Mutations in a nanobody modelled against a Methylocystis invasion associated locus B family protein

The target was an invasion associated locus B family protein from Methylocystis, possibly a single domain of it.

Target sequence: MPRRHCPADVQVIVTFTKIPASPNAVIQIIAPLDTFLLEGARMKVDQDEIGKLPFFKCAPIGCAAEGPISDDVISKLLTGRNIIITIYIRPGEGLRHVLSLDGFADGYKALK

Starting nanobody (VHH) sequence: QVQLVETGGGSVQAGDSLTLSCAASERINGRYVLGWYRQVPGKEREPVAALIVLTGTTNYADSVEGRFTISRDNAKNTMYLRMSSLKPEDTAVYYCAAERSLSLSGGYTYWGQGTQVTVSS

Folding the sequences together gives this model.
Amino acid sequence: MPRRHCPADVQVIVTFTKIPASPNAVIQIIAPLDTFLLEGARMKVDQDEIGKLPFFKCAPIGCAAEGPISDDVISKLLTGRNIIITIYIRPGEGLRHVLSLDGFADGYKALK
Amino acid sequence: QVQLVETGGGSVQAGDSLTLSCAASERINGRYVLGWYRQVPGKEREPVAALIVLTGTTNYADSVEGRFTISRDNAKNTMYLRMSSLKPEDTAVYYCAAERSLSLSGGYTYWGQGTQVTVSS
Repeated sequence: MPRRHCPADVQVIVTFTKIPASPNAVIQIIAPLDTFLLEGARMKVDQDEIGKLPFFKCAPIGCAAEGPISDDVISKLLTGRNIIITIYIRPGEGLRHVLSLDGFADGYKALK
Repeated sequence: QVQLVETGGGSVQAGDSLTLSCAASERINGRYVLGWYRQVPGKEREPVAALIVLTGTTNYADSVEGRFTISRDNAKNTMYLRMSSLKPEDTAVYYCAAERSLSLSGGYTYWGQGTQVTVSS
């Protein structure tokens, strides 16, 4: 039985943190260690291209991209169906990760 | 339309300190992540440090954590990278960047032209 390593766990973790007294939130994306960092983590909500989130740190659990996300994108997430996050392994060679927004609205509204 | 200009690069010896500055042509608001990147010839540009303007949160690459500090002087519209305990491995061209946050108006990355840092043994 092979040992579990980062390449075998091609998972993207997305977390949101509300910012007190701001319509914006902070989004963090954790990507596999072999991620090509310069392209960032690119994001779409359904058909809408949103932009990229820069990576700034790699730790044993993965490489982290983090930054503010505006209330207009949050509004789309509250009514959207999917987040599509593209993580690059080489320049121009992206892997798409489709994350369902089922339950997102309830989870986000429950955040303190 | 944001222009970034790095200064403060140069040649130093291992163990020395050096502070890089990045002046922005326009006020940088809370929709930006500010960053320092570096590139060694023949390798891809890699992130070094980031500052989330909205929250003041700072993040660092493992290779520089504890040695480098990113900061900002809002009144001067300038960010800094204070580099201490420099090693020959820190030799690179350093770029500052301003990356506009995720929004429906789109995201943009503005880059400086880079400043050389050389660390001798």

The site centred on target strand residues Ile50 to Leu53 and Glu66 to Ile69, with a nearby helix carrying Asp72. The binder's CDR3 loop lay across this surface, while its CDR2 and framework reached Phe56 and the loop from Phe36 to Leu38. Numbering was sequential along each chain and followed no antibody scheme.

All structures were computed, and every statement about binding is a prediction from a modelled interface, not a measurement. Each step mutated the best binder so far, called the template, and was compared with it.

1. In CDR3, serine 103 was changed to arginine and glycine 106 to alanine. Both had grazed target Ile50, and the serine also lay near Ser70, Asp72 and Val73. When binding was modelled, the result was a large loss relative to the template. The variant could not be placed reliably. Either larger side chain may have crowded the loop, but their effects were not separated.

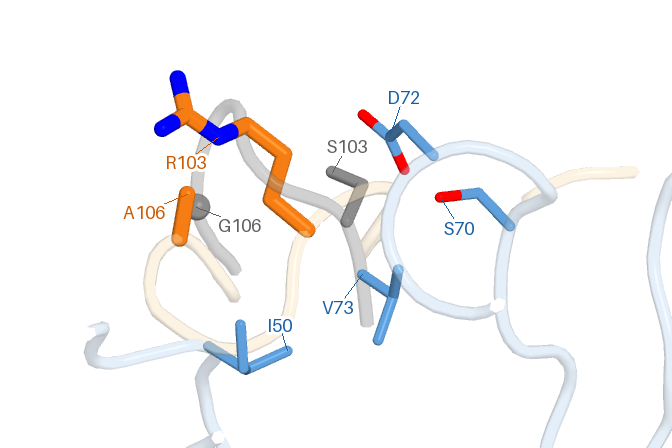
Serine 103 to arginine and glycine 106 to alanine, laid onto the template's pose near Ile50, Ser70, Asp72 and Val73, with old side chains gray, new ones orange and target residues blue. Each close-up shows one of several predicted models, with close polar atoms joined by dashes; only those that persist from model to model count as bonds in the text.

2. Valine 33 in CDR1 became isoleucine, and leucine 102 in CDR3 became phenylalanine. The valine had rested on target Pro54. The leucine had nestled among Ile27, Ile50 to Leu53 and Ile69, with its backbone hydrogen-bonded to Pro68 and Ser70. Introducing the pair was predicted to lower binding sharply. No dependable complex emerged. A rigid ring may have been too bulky for the leucine's pocket, although the isoleucine could also have contributed.

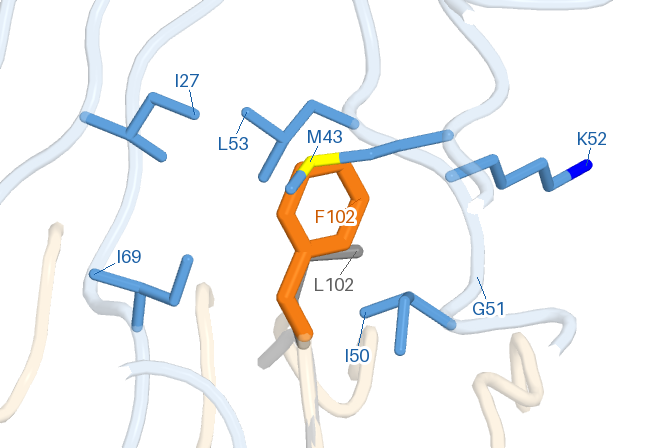
Leucine 102 to phenylalanine, with target Ile27, Met43, Ile50 to Leu53 and Ile69.

3. Leucine 104 in CDR3 was changed to phenylalanine. It had lain against target Asp72, Val73 and Lys76, with a backbone hydrogen bond to Asp72. With this mutation, predicted affinity fell steeply. The binder's position became uncertain, suggesting that a flat ring suited this helical surface less well than a branched aliphatic chain.

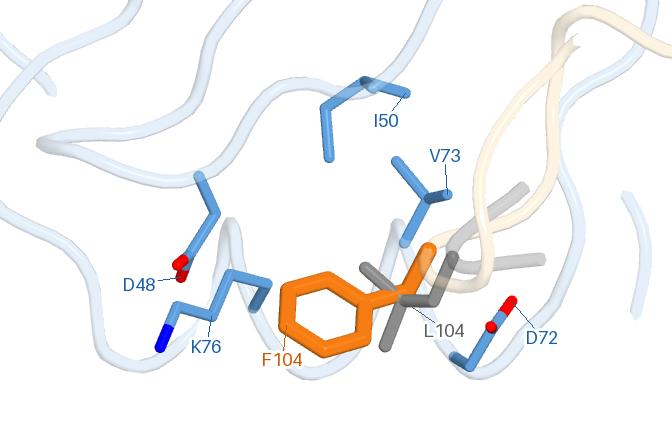
Leucine 104 to phenylalanine, with target Asp48, Ile50, Asp72, Val73 and Lys76.

4. Leucine 104, on that same helix, was changed to tyrosine, and glycine 106, at the edge of target Ile50, to isoleucine. The variant was predicted to engage the target far less strongly than the template. It yielded no trustworthy arrangement. This agreed with step 3 in disfavoring a ring at 104, though replacing the flexible glycine may also have strained the loop.

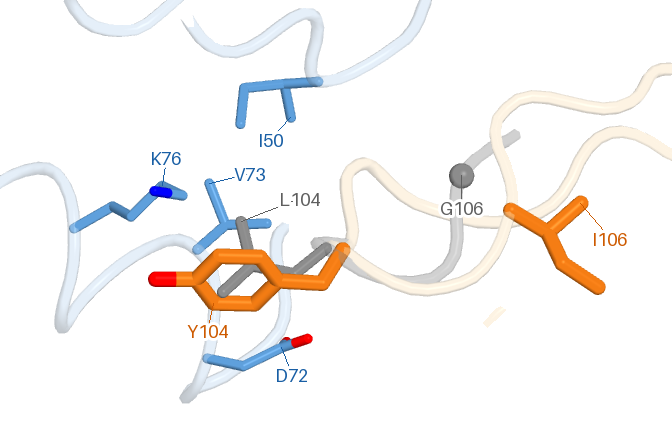
Leucine 104 to tyrosine and glycine 106 to isoleucine, with target Ile50, Asp72, Val73 and Lys76.

5. Glycine 107 in CDR3, which had only brushed target Ile50, was changed to aspartate. Predicted engagement intensified, and the variant became the template. Asp107 met target Gly51 and hydrogen-bonded to the backbone of Lys52, probably tying the loop to that strand. Elsewhere, binder Tyr37 shifted from Leu38 to Phe56, while binder Val33 and Asn59 lost touch with Pro54 and Phe56, respectively.

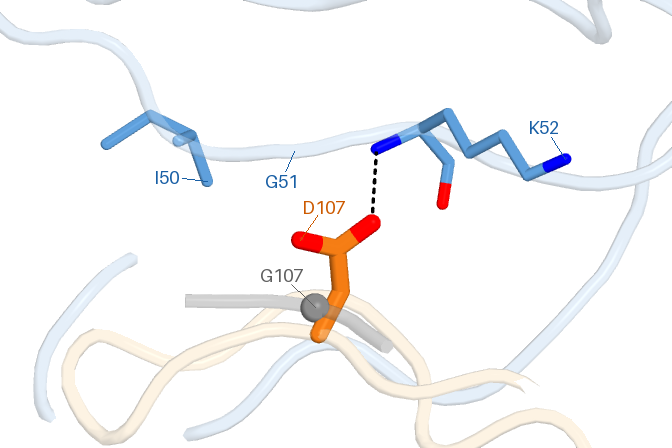
Glycine 107 to aspartate, with target Ile50, Gly51 and Lys52.

6. Leucine 54 in CDR2 became asparagine, and threonine 109 in CDR3 became tryptophan. The leucine had leaned on target Ile19, and the threonine had skimmed Lys52. The computed result was a large loss in binding relative to the template. No binding mode could be assigned with confidence. Removal of a hydrophobic contact and added bulk near Lys52 were both plausible causes.

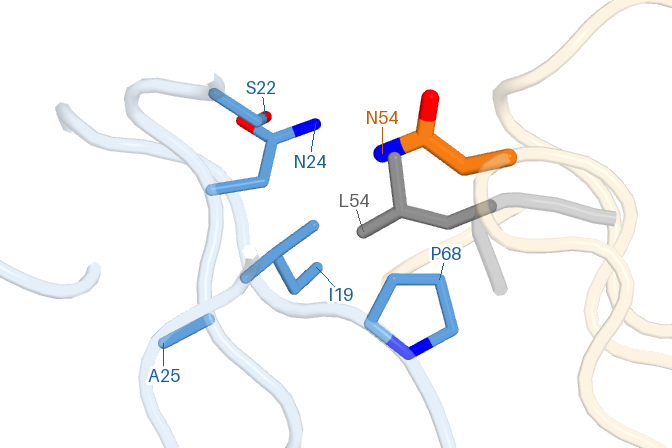
Leucine 54 to asparagine, with target Ile19, Ser22, Asn24, Ala25 and Pro68.

7. Leucine 102 was changed to asparagine. Its side chain had been surrounded by target Ile27, Met43, Ile50 to Leu53 and Ile69, and its backbone had bonded to Ser70. Introducing asparagine was predicted to lower binding greatly. The complex was no longer well defined. Although similar in size to leucine, the polar amide would probably shed water without finding adequate partners in this largely hydrophobic pocket.

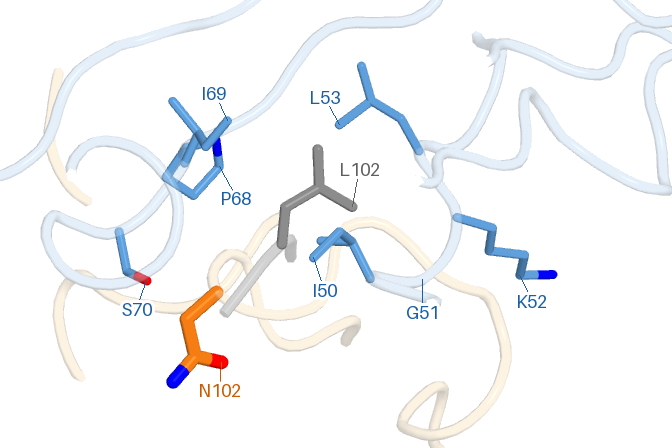
Leucine 102 to asparagine, laid onto the template's pose beside target Ile50 to Leu53 and Pro68 to Ser70.

8. Arginine 31 in CDR1 and serine 103 were both changed to tyrosine. The arginine had made glancing contact with target Pro68, and the serine with Ile50, Ser70, Asp72 and Val73. Modelled affinity fell markedly. The variant found no reliable placement, and this step alone could not show which ring was responsible.

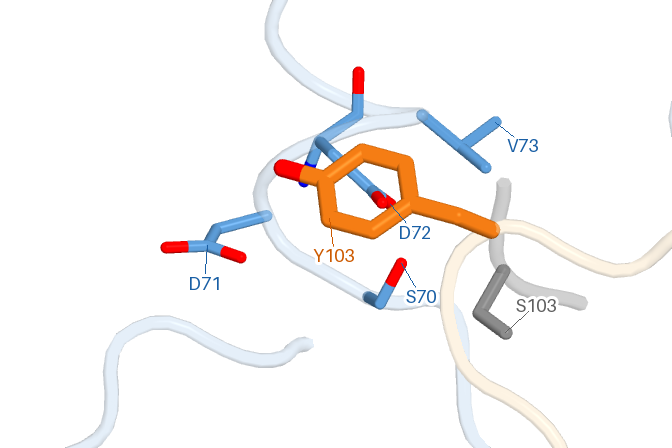
Serine 103 to tyrosine, laid onto the template's pose beside target Ser70, Asp71, Asp72 and Val73.

9. Arginine 31, at the fringe of target Pro68, was changed to tyrosine on its own. This variant was predicted to engage the target much less strongly than the template. Its placement was also uncertain, so this mutation could have sufficed for the loss in step 8. The arginine's marginal contact did not explain the effect.

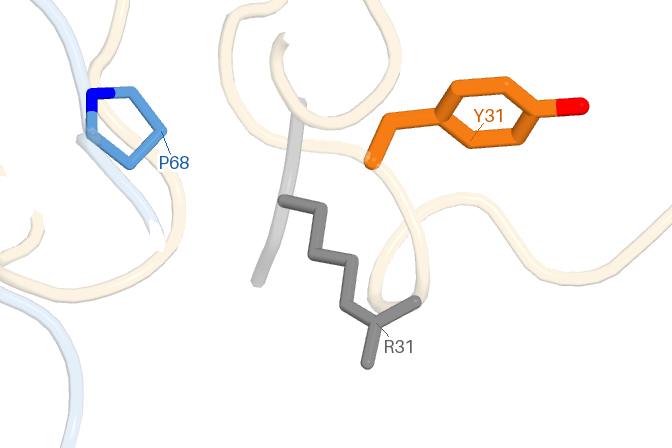
Arginine 31 to tyrosine, laid onto the template's pose beside target Pro68.

10. Threonine 57 in CDR2, lightly in contact with target Glu66, was changed to valine. Predicted engagement waned considerably. No credible complex was obtained. Swapping a hydroxyl for a methyl group may have been unfavorable beside a carboxylate, but no hydrogen bond had been seen there to support this.

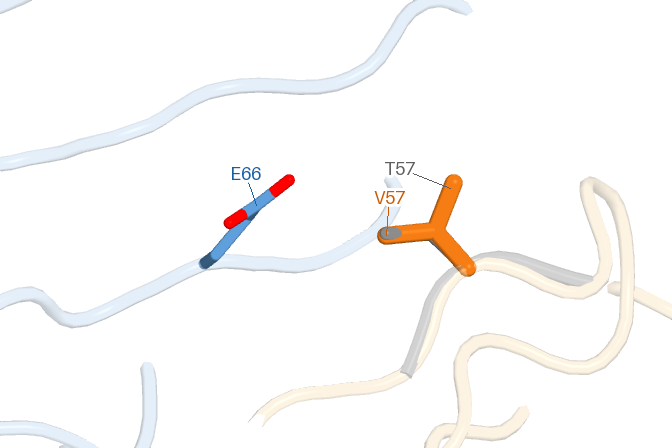
Threonine 57 to valine, laid onto the template's pose beside target Glu66.

11. In CDR3, serine 101 became valine and aspartate 107 became tryptophan. The serine had hydrogen-bonded to the backbone of target Pro68, and the aspartate to that of Lys52 while touching Gly51. Modelled binding showed a large gain over the template, and both mutations were carried forward. Val101 sat against Leu53 and Pro68, and Trp107 spread over Arg42 and Glu49 to Lys52. Binder Val33 regained Pro54, Tyr37 regained Leu38 and Ile52 reached Gly67, while Leu104 left Val73. Burying more surface probably outweighed the lost hydrogen bonds, with the absence of a side chain on target Gly51 leaving room for the indole. Neither mutation could be credited alone.

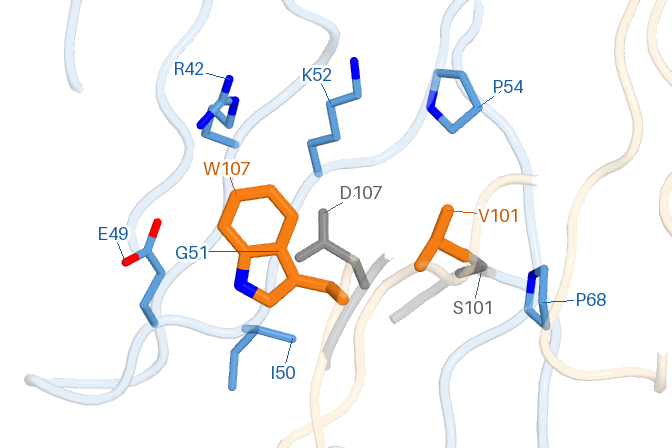
Aspartate 107 to tryptophan and serine 101 to valine, with target Arg42, Glu49 to Lys52, Pro54 and Pro68.

12. Valine 101, seated against target Leu53 and Pro68, was changed to aspartate. Introducing it was predicted to lower binding severely. The binder could no longer be positioned reliably. Since neutral serine had been accommodated earlier, the likely difficulty was burying a charge between nonpolar residues.

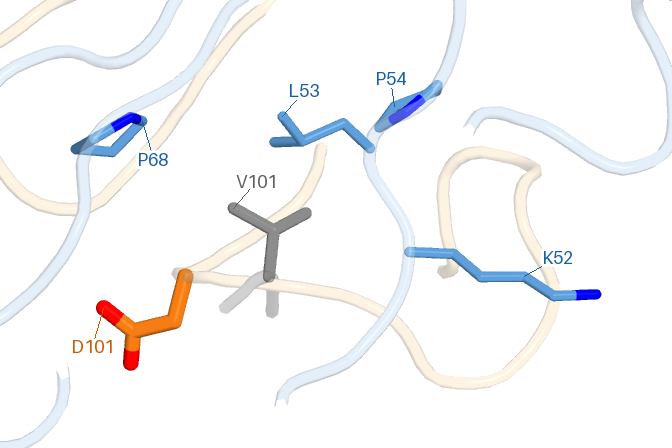
Valine 101 to aspartate, with target Lys52, Leu53, Pro54 and Pro68.

13. Serine 103, which now shared a backbone hydrogen bond with target Ile50, was changed to tyrosine alone. Predicted affinity fell substantially. Tyr103 kept that bond, but binder Val101 lost Leu53, and Leu102 lost both Ile50 and its backbone-to-backbone bond with Ser70. A salt bridge from binder Glu99 to Lys52 and a contact from Leu104 to Val73 did not compensate. The ring appeared to unseat its neighbors in the loop.

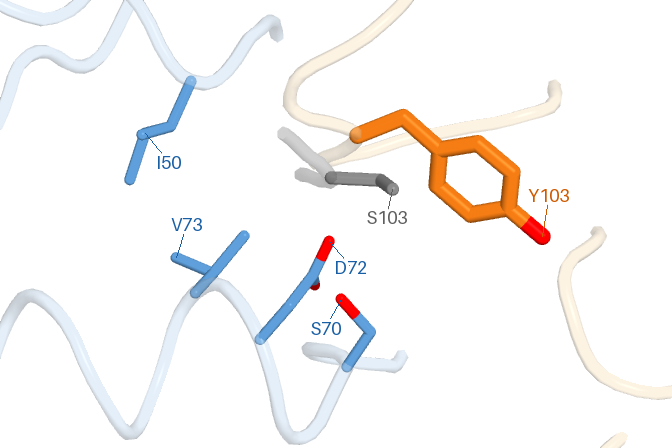
Serine 103 to tyrosine, with target Ile50, Ser70, Asp72 and Val73.

14. Valine 101, in contact with target Leu53 and Pro68, was lengthened to leucine. The variant was predicted to engage the target far less strongly than the template. Leu101 retained only Leu53. Binder Val33 moved from Pro54 to Pro68, and framework Tyr37 and Glu44 lost Leu38 and Phe36, respectively. The longer side chain probably shifted the whole binder, implying that size mattered here as well as hydrophobicity.

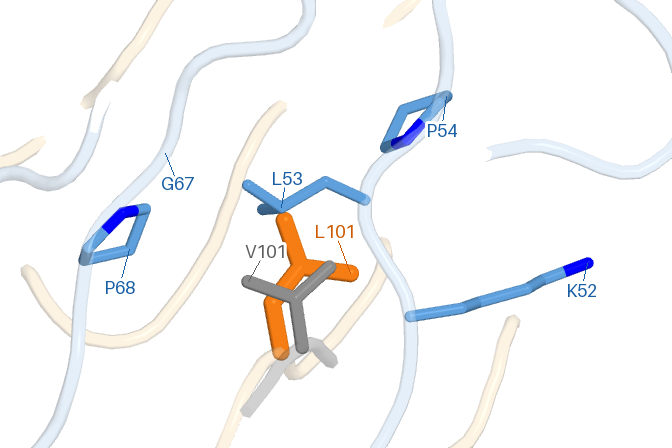
Valine 101 to leucine, with target Lys52, Leu53, Pro54, Gly67 and Pro68.

15. Serine 103, backbone-bonded to target Ile50, was changed to leucine. Predicted engagement waned sharply. The model settled on no convincing arrangement. Together with the arginine and tyrosine variants, this suggested that the position had little room for a large side chain of any chemistry.

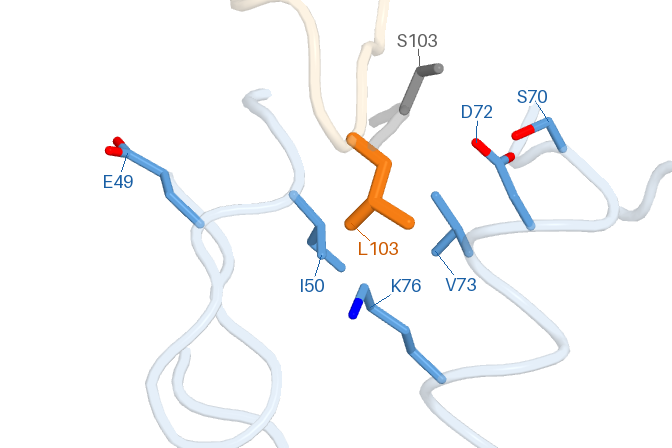
Serine 103 to leucine, with target Glu49, Ile50, Ser70, Asp72, Val73 and Lys76.

16. Tyrosine 32 in CDR1 became phenylalanine, and tryptophan 107 was returned to aspartate. The tyrosine had grazed target Pro68, and the tryptophan had covered Arg42 and Glu49 to Lys52. Computed binding showed a large loss relative to the template. Phe32 still grazed Pro68, while Asp107 touched Gly51 and bonded to the Lys52 backbone. Binder Ser103 and Leu104 both lost their hold on Ile50, though Leu104 regained Val73. Removal of the indole was the likelier cause, but it was not isolated.

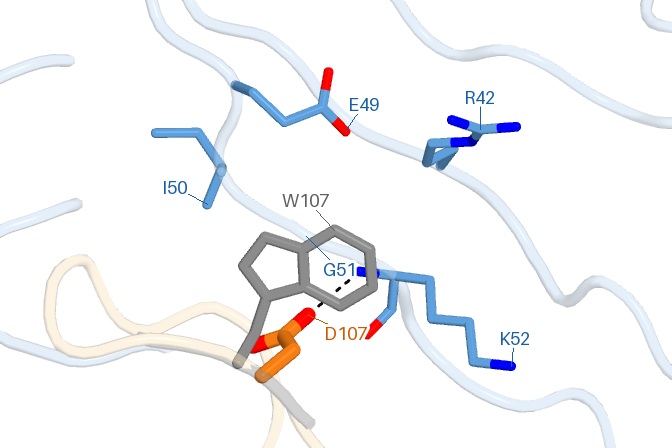
Tryptophan 107 to aspartate, with target Arg42 and Glu49 to Lys52.

17. Leucine 54, now resting on target Pro68, was changed to phenylalanine. Introducing the ring was predicted to lower binding greatly. Phe54 lay against Ile19 and Ser22 instead. Binder Tyr37 and Ala50 lost contact with target Phe56, and Ala61 lost its backbone hydrogen bond to it. Binder Asn59 reached Phe56, and salt bridges formed from binder Asp62 to Lys57 and from Glu99 to Lys52. These apparently could not offset a displacement of the framework.

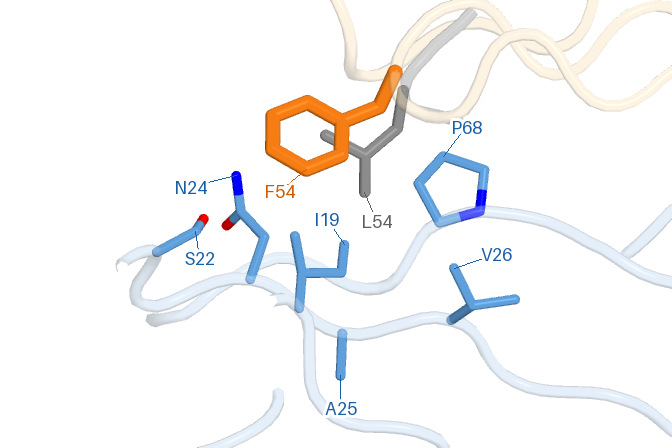
Leucine 54 to phenylalanine, with target Ile19, Ser22, Asn24, Ala25, Val26 and Pro68.

The best design overall came from step 11 and differed from the start by serine 101 to valine and glycine 107 to tryptophan. It was predicted to bind far better than the starting nanobody, with moderate confidence in its modelled interface.

Final sequence: QVQLVETGGGSVQAGDSLTLSCAASERINGRYVLGWYRQVPGKEREPVAALIVLTGTTNYADSVEGRFTISRDNAKNTMYLRMSSLKPEDTAVYYCAAERVLSLSGWYTYWGQGTQVTVSS

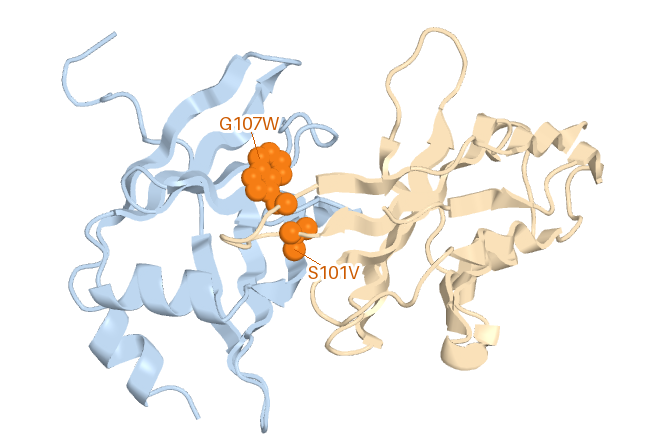
The whole final complex, with the target pale blue, the binder pale orange and side chains that differ from the start as orange spheres.

The predictions favored a binder whose CDR3 carried the interface through close nonpolar fit and backbone hydrogen bonds. They favored leucine at 102, in the pocket formed by target Met43, Ile50, Leu53 and Ile69, with its backbone bonded to Ser70. Beside it, they preferred a small serine at 103, bonded to the Ile50 backbone, and leucine at 104 against Ile50 and Asp72. The best pairing at 101 and 107 was a compact valine against Leu53 and Pro68 with a broad tryptophan over the strand around Gly51. Outside CDR3, they favored keeping binder Arg31, Leu54 and Thr57, and the framework's contacts with target Phe36 to Leu38 and Phe56.

The predictions argued against charge or extra length at 101, a polar side chain at 102, bulk at 103, and rings at 54 and 104. They also gave no support to adding salt bridges at the expense of the fit around target Ile50 and Phe56.